# Side-chain substitutions in a minibinder against a HicB-like antitoxin

A lone tryptophan lay on a β-strand of the target, a HicB-like antitoxin domain-containing protein from Actinomycetes, where it met the helices of a 68-residue minibinder. All structures and outcomes described here were predicted by computer, and none was measured.

Target sequence: MSAPVGTTGLDELLAVPYVMDVQAVQRDDGDWVCRVSYDELPGCVAEGRTPFDALTRLERRRVEILTDLHRAGTPPPPPRAPLRI

Starting binder: SKYNPSIKIPMVPRKNPPPPKPPVSMNEMMKGLKTEKEFADRMYEIGKEIADNMGYEIIGYEITVKKQ

The binder's first strand paired with the target's backbone at Y18, M20 and V22. Its two helices covered target W32 and a largely nonpolar surface including V22, A24, P51 and L55. Each mutant was made from, and compared with, the best design so far, called the parent. All substitutions were in the binder.

## Y3E and Y56G

Combining Y3E in the N-terminal loop with Y56G in the second strand left predicted affinity about the same. Binder Y3 had only grazed target W32, and neither Y56 nor the new residues held a steady target contact. Both tyrosines were retained.

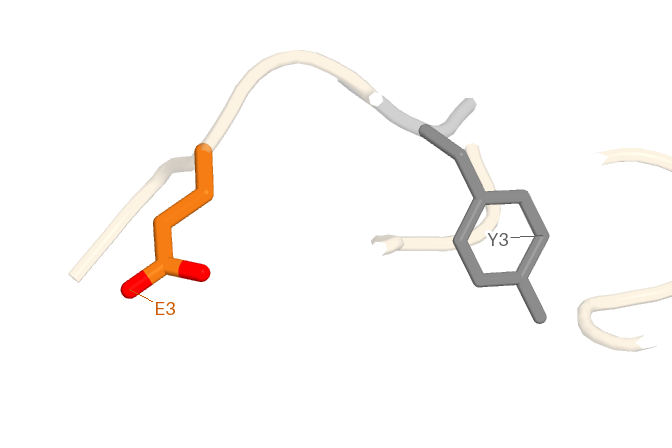
Y3E, with the old binder laid onto the new pose, the old side chain gray and the new one orange; target residues, blue in close-ups, are too distant to appear. The close-ups each come from a single predicted structure, whose polar contacts are dashed; the description keeps to bonds found in a majority of the models.

## Q68E

Computed binding was essentially unchanged by Q68E. The binder's last residue had no lasting contact with the target as either amide or acid, so the added charge apparently found no partner.

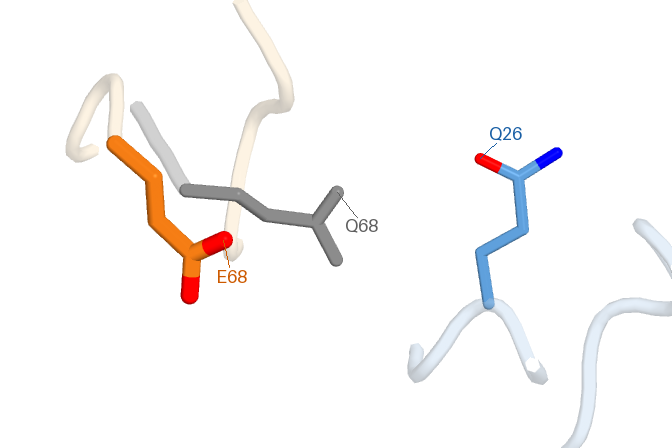
Q68E, shown with target Q26.

## P23W

P23W made little difference to predicted affinity. The loop proline had rested on target T50, whereas tryptophan lay against target P51 and F52. Binder I46 meanwhile lost target P51, and binder M54 lost target E59, suggesting an exchange of contacts without net benefit.

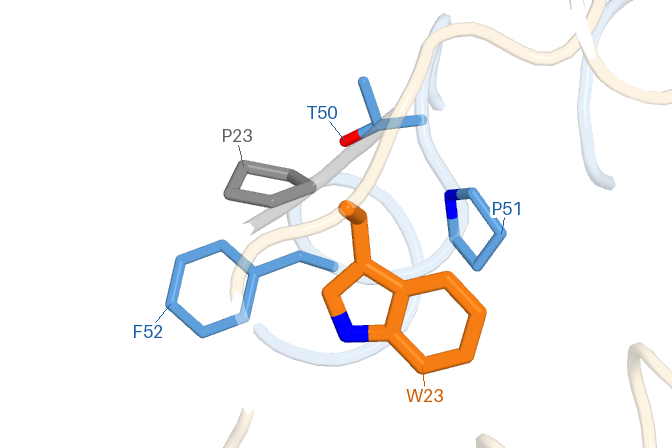
P23W beside target T50, P51 and F52.

## M29L and E62L

With M29L in the first helix and E62L in the second strand, computed binding went up. Leucine kept methionine's contact with target P51, while binder position 62 let go of target L83. Binder P10 gained target V19, but binder M11 lost its backbone hydrogen bond to target Y18. These contacts did not readily explain the gain, and neither substitution was tested alone. This mutant became the parent.

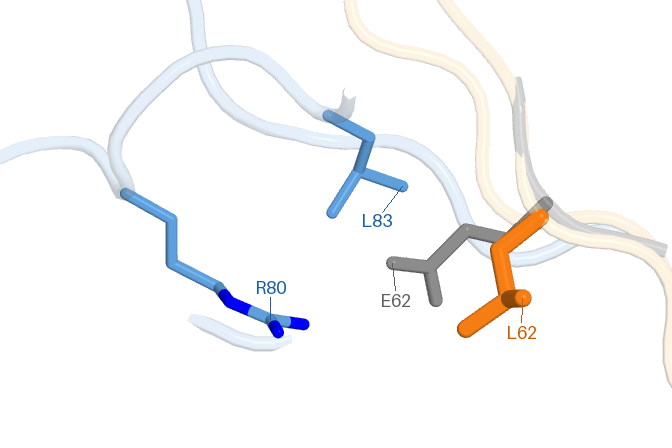
E62L near target R80 and L83.

## I7L and F39M

Predicted affinity fell when I7L in the first strand accompanied F39M in the second helix. Binder L7 preserved the backbone hydrogen bond to target V22 but no longer nestled against it, and binder M39 lacked phenylalanine's contact with target W32. Either loss could have mattered, since β-branched isoleucine suits a strand and an aromatic ring fits well against tryptophan. The pair was discarded.

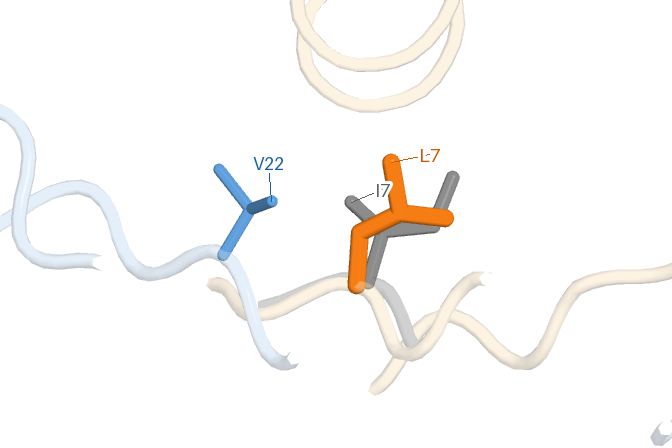
I7L beside target V22.

## P5K and N27L

P5K and N27L together sent computed binding sharply down. In the binder's N-terminal loop, P5 had contacted target A24 and shared a backbone hydrogen bond with it; lysine lay on target W32 instead. In the first helix, binder N27 had hydrogen-bonded to target D31 and the backbone of W32, which leucine's nonpolar side chain could not do.

The pose shifted: binder I7 and I9 lost their strand pairing, and binder M11 took over the bond to target M20. This slippage plausibly contributed to the decline, though it could not be assigned to one substitution. Neither was kept.

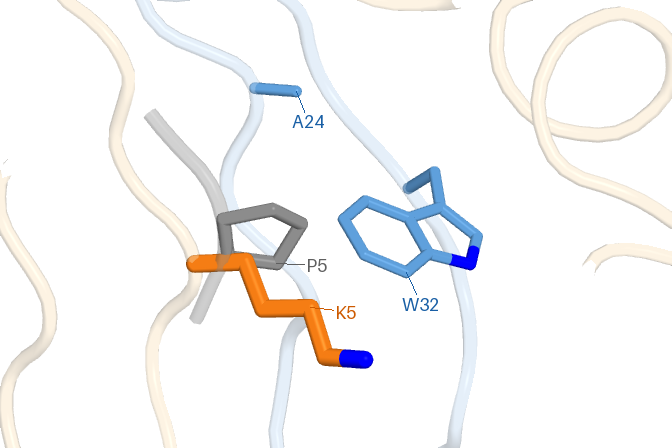
P5K with target A24 and W32, the old binder laid onto the new pose.

## I9M and L29I

Predicted affinity held steady with I9M and L29I. Binder position 9 still bonded to target M20 through the backbone, and position 29 still touched target P51. Both roles seemed open to another hydrophobic residue of similar size, and the parent stayed as it was.

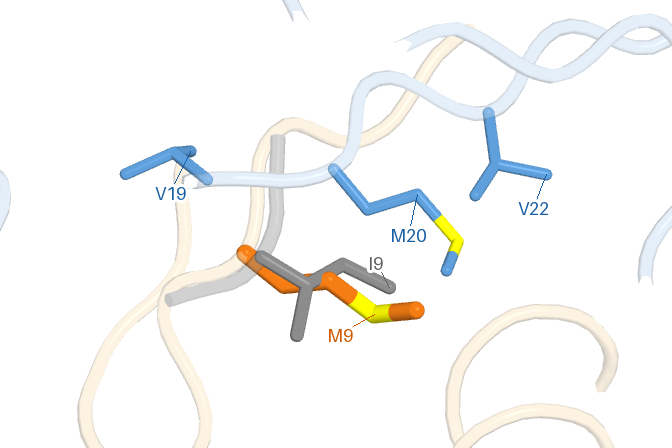
I9M alongside target V19, M20 and V22.

## M26I and F39L

The M26I and F39L mutant roughly matched the parent in computed binding. In the first helix, isoleucine retained methionine's contacts with target A24, W32, V33 and C34 and the backbone bond to target R49, but gave up target T50 and P51. Binder L39 lost touch with target W32, while binder K2 gained a salt bridge to target D28.

Tolerance of F39L pointed toward I7L as the cause of the earlier decline with F39M, although compensation here remained possible. Neither substitution was carried forward.

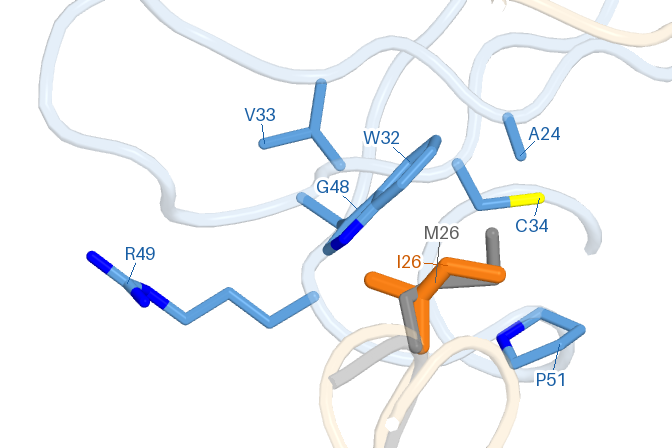
M26I among target residues including A24, W32, C34, R49 and P51.

## I7Y and M11F

Predicted affinity fell steeply with I7Y and M11F, both in the first strand. Tyrosine merely brushed target V22, losing isoleucine's close fit and backbone hydrogen bond. Binder F11 kept methionine's contact with target M20, adding a backbone bond to it and a contact with target V22. The bulky rings may have disturbed the strand pairing, but their effects were not separated. The parent was retained.

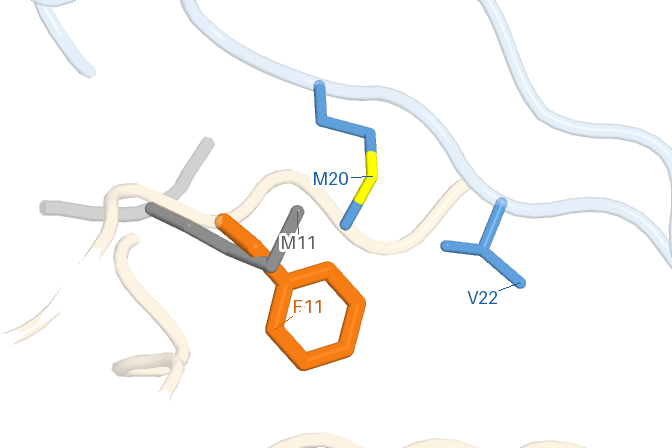
M11F with target M20 and V22, the old binder superimposed on the new pose.

## Y3L

Y3L left computed binding about level. Tyrosine's glancing contacts with target A24 and W32 disappeared. Neighboring binder N4 settled against target A24 and V25 and formed a backbone hydrogen bond to target Q23, without evident benefit.

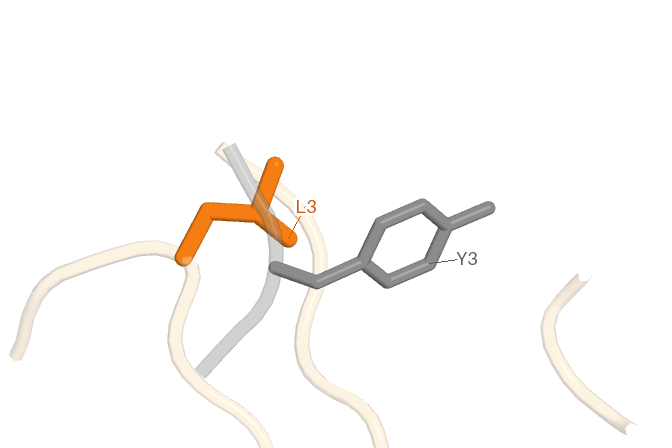
Y3L, with no target residue near enough to draw.

## P10Q

Predicted affinity rose with P10Q. The first-strand proline had contacted target V19 and P82; glutamine lay against target V19 and L83 and hydrogen-bonded to the latter's backbone. Binder I9 also came to rest on target M20. The new bond may have secured the target's C-terminal loop, and removing proline may have allowed a more regular strand. Q10 entered the parent.

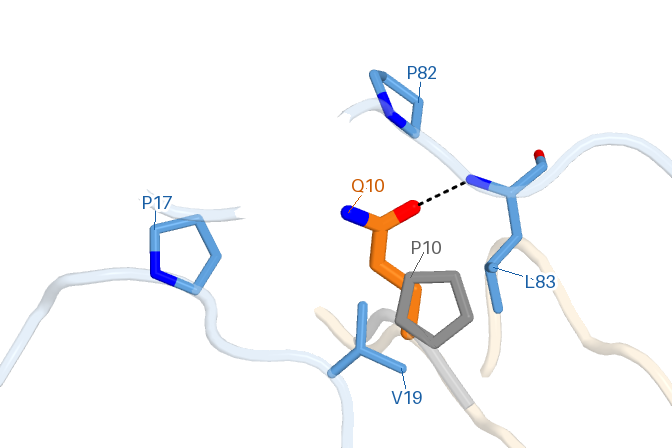
P10Q among target P17, V19, P82 and L83.

## I59V

Computed binding scarcely moved with I59V. This second-strand position made no steady target contact before or after losing a carbon, and the parent kept isoleucine.

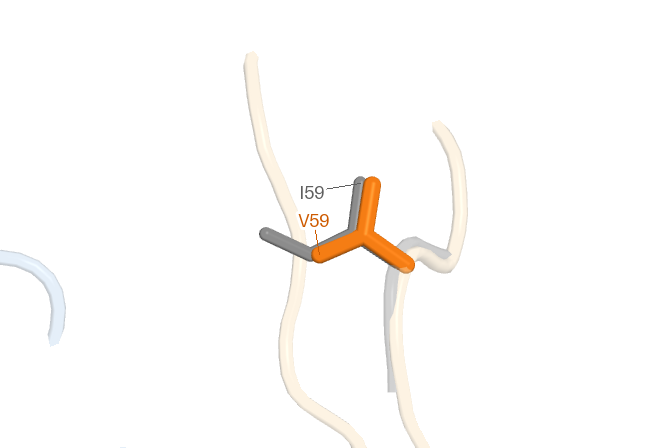
I59V, with no target residue in drawing range.

## R14L

R14L had no appreciable effect on predicted affinity. Neither arginine nor leucine engaged the target persistently from this loop, so the positive charge appeared dispensable.

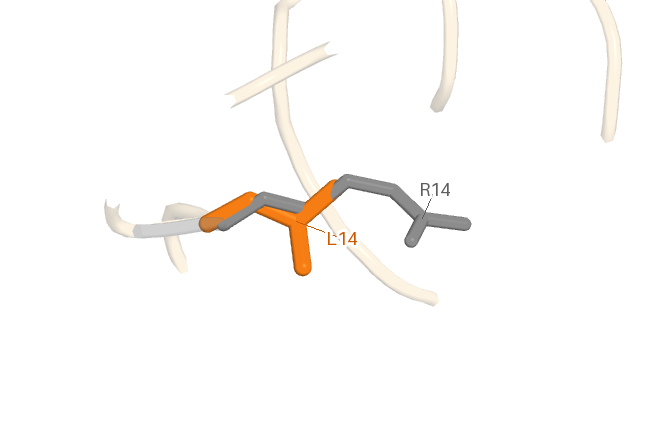
R14L, with the target too distant to be drawn.

## N4V

With N4V, computed binding stayed near that of the parent. The loop asparagine had skimmed target Q23 and A24. Valine sat more closely against target Q23, but brought no clear advantage and was not adopted.

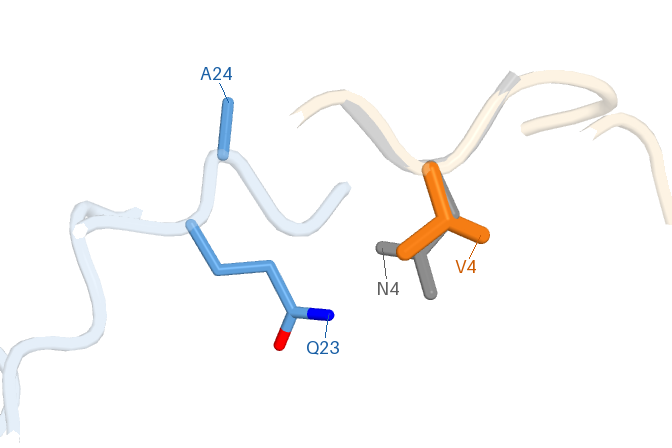
N4V beside target Q23 and A24.

## Y56K and I59V

Computed binding went up when Y56K was paired with I59V. Neither second-strand position held a target contact before or after, although binder M54 regained target M20. Because I59V alone had been neutral, the gain probably required Y56K, by itself or in combination. The contacts offered no direct explanation. Both substitutions passed into the parent.

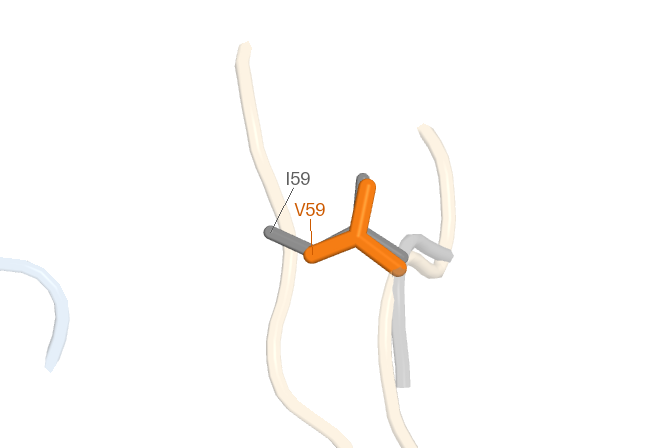
I59V in the mutant also carrying Y56K, with no target residue close enough to show.

## I50R

Predicted affinity fell with I50R. From the second helix, isoleucine had fitted against target M20, V22, P51 and L55. Arginine lost target M20, kept the others and hydrogen-bonded to the backbone of target P51, which binder E49 no longer touched. The new bond probably could not repay the cost of placing a charge on this hydrophobic patch. Isoleucine stayed.

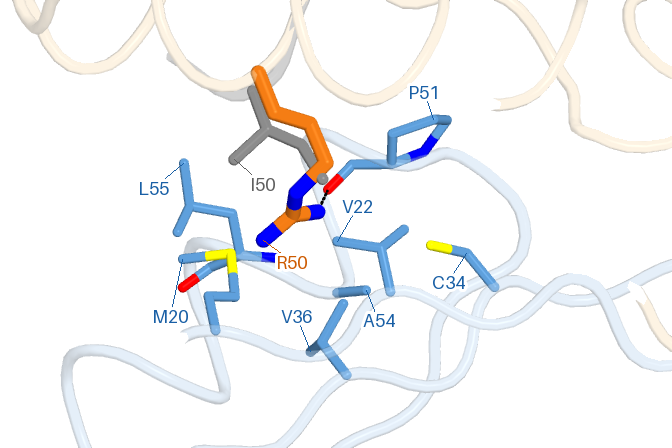
I50R amid target residues including M20, V22, P51 and L55.

## Q10T

Q10T produced no clear change in computed binding. Threonine lost the contact with target V19 and the hydrogen bond to the target's A81 backbone that glutamine made in this parent. It still touched target P82 and L83 and bonded to the L83 backbone, suggesting that a shorter polar side chain could suffice. Glutamine was retained.

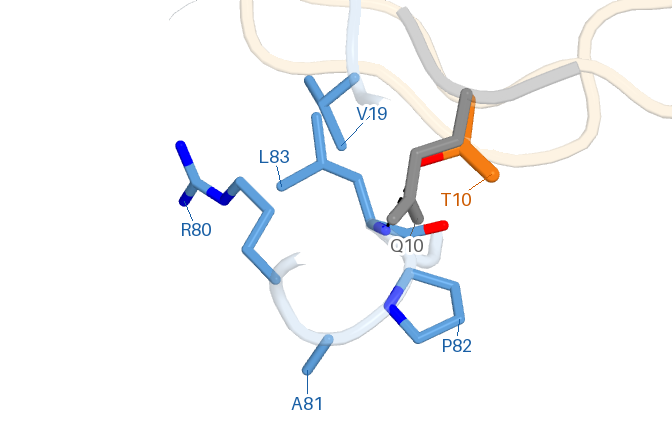
Q10T with target V19, R80, A81, P82 and L83.

## The final design and what the predictions favored

The best design carried P10Q, M29L, Y56K, I59V and E62L. Its predicted affinity was far above that of the starting binder, and its interface was modelled with confidence.

Final binder: SKYNPSIKIQMVPRKNPPPPKPPVSMNELMKGLKTEKEFADRMYEIGKEIADNMGKEIVGYLITVKKQ

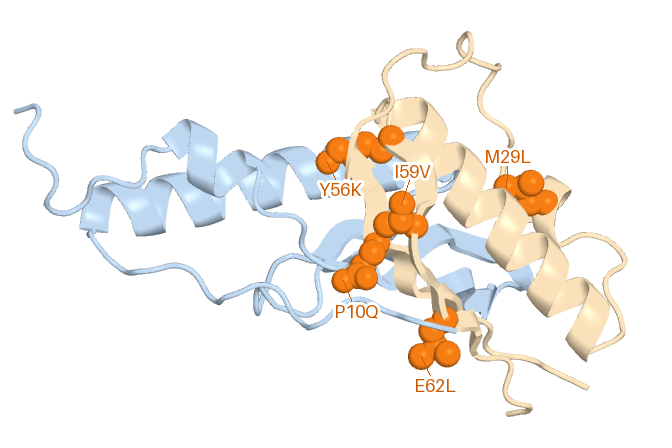
The final complex, with the target pale blue, the binder pale orange and side chains that differ from the start shown as orange spheres.

The predictions favored a binder whose positions 5, 7 and 9 paired through the backbone with target A24, V22 and M20. Isoleucine appeared the safest choice at binder position 7, while position 10 suited glutamine or threonine, polar residues able to bond to the target's L83 backbone.

On the binder's helices, the favored designs placed hydrophobic side chains at positions 26, 30, 39 and 43 around target A24 and W32, and at 29, 46, 50 and 54 across target P51, M20 and L55. Binder N27 supplied hydrogen bonds beside the tryptophan, and binder K8, never varied, formed salt bridges with target D21 and D39.

The predictions argued against arginine at binder position 50 and, on evidence from paired substitutions only, against aromatic rings at 7 and 11 or the loss of P5 and N27. Both of the steepest falls in predicted affinity coincided with broken backbone pairing at target V22, making that pairing the feature most worth preserving.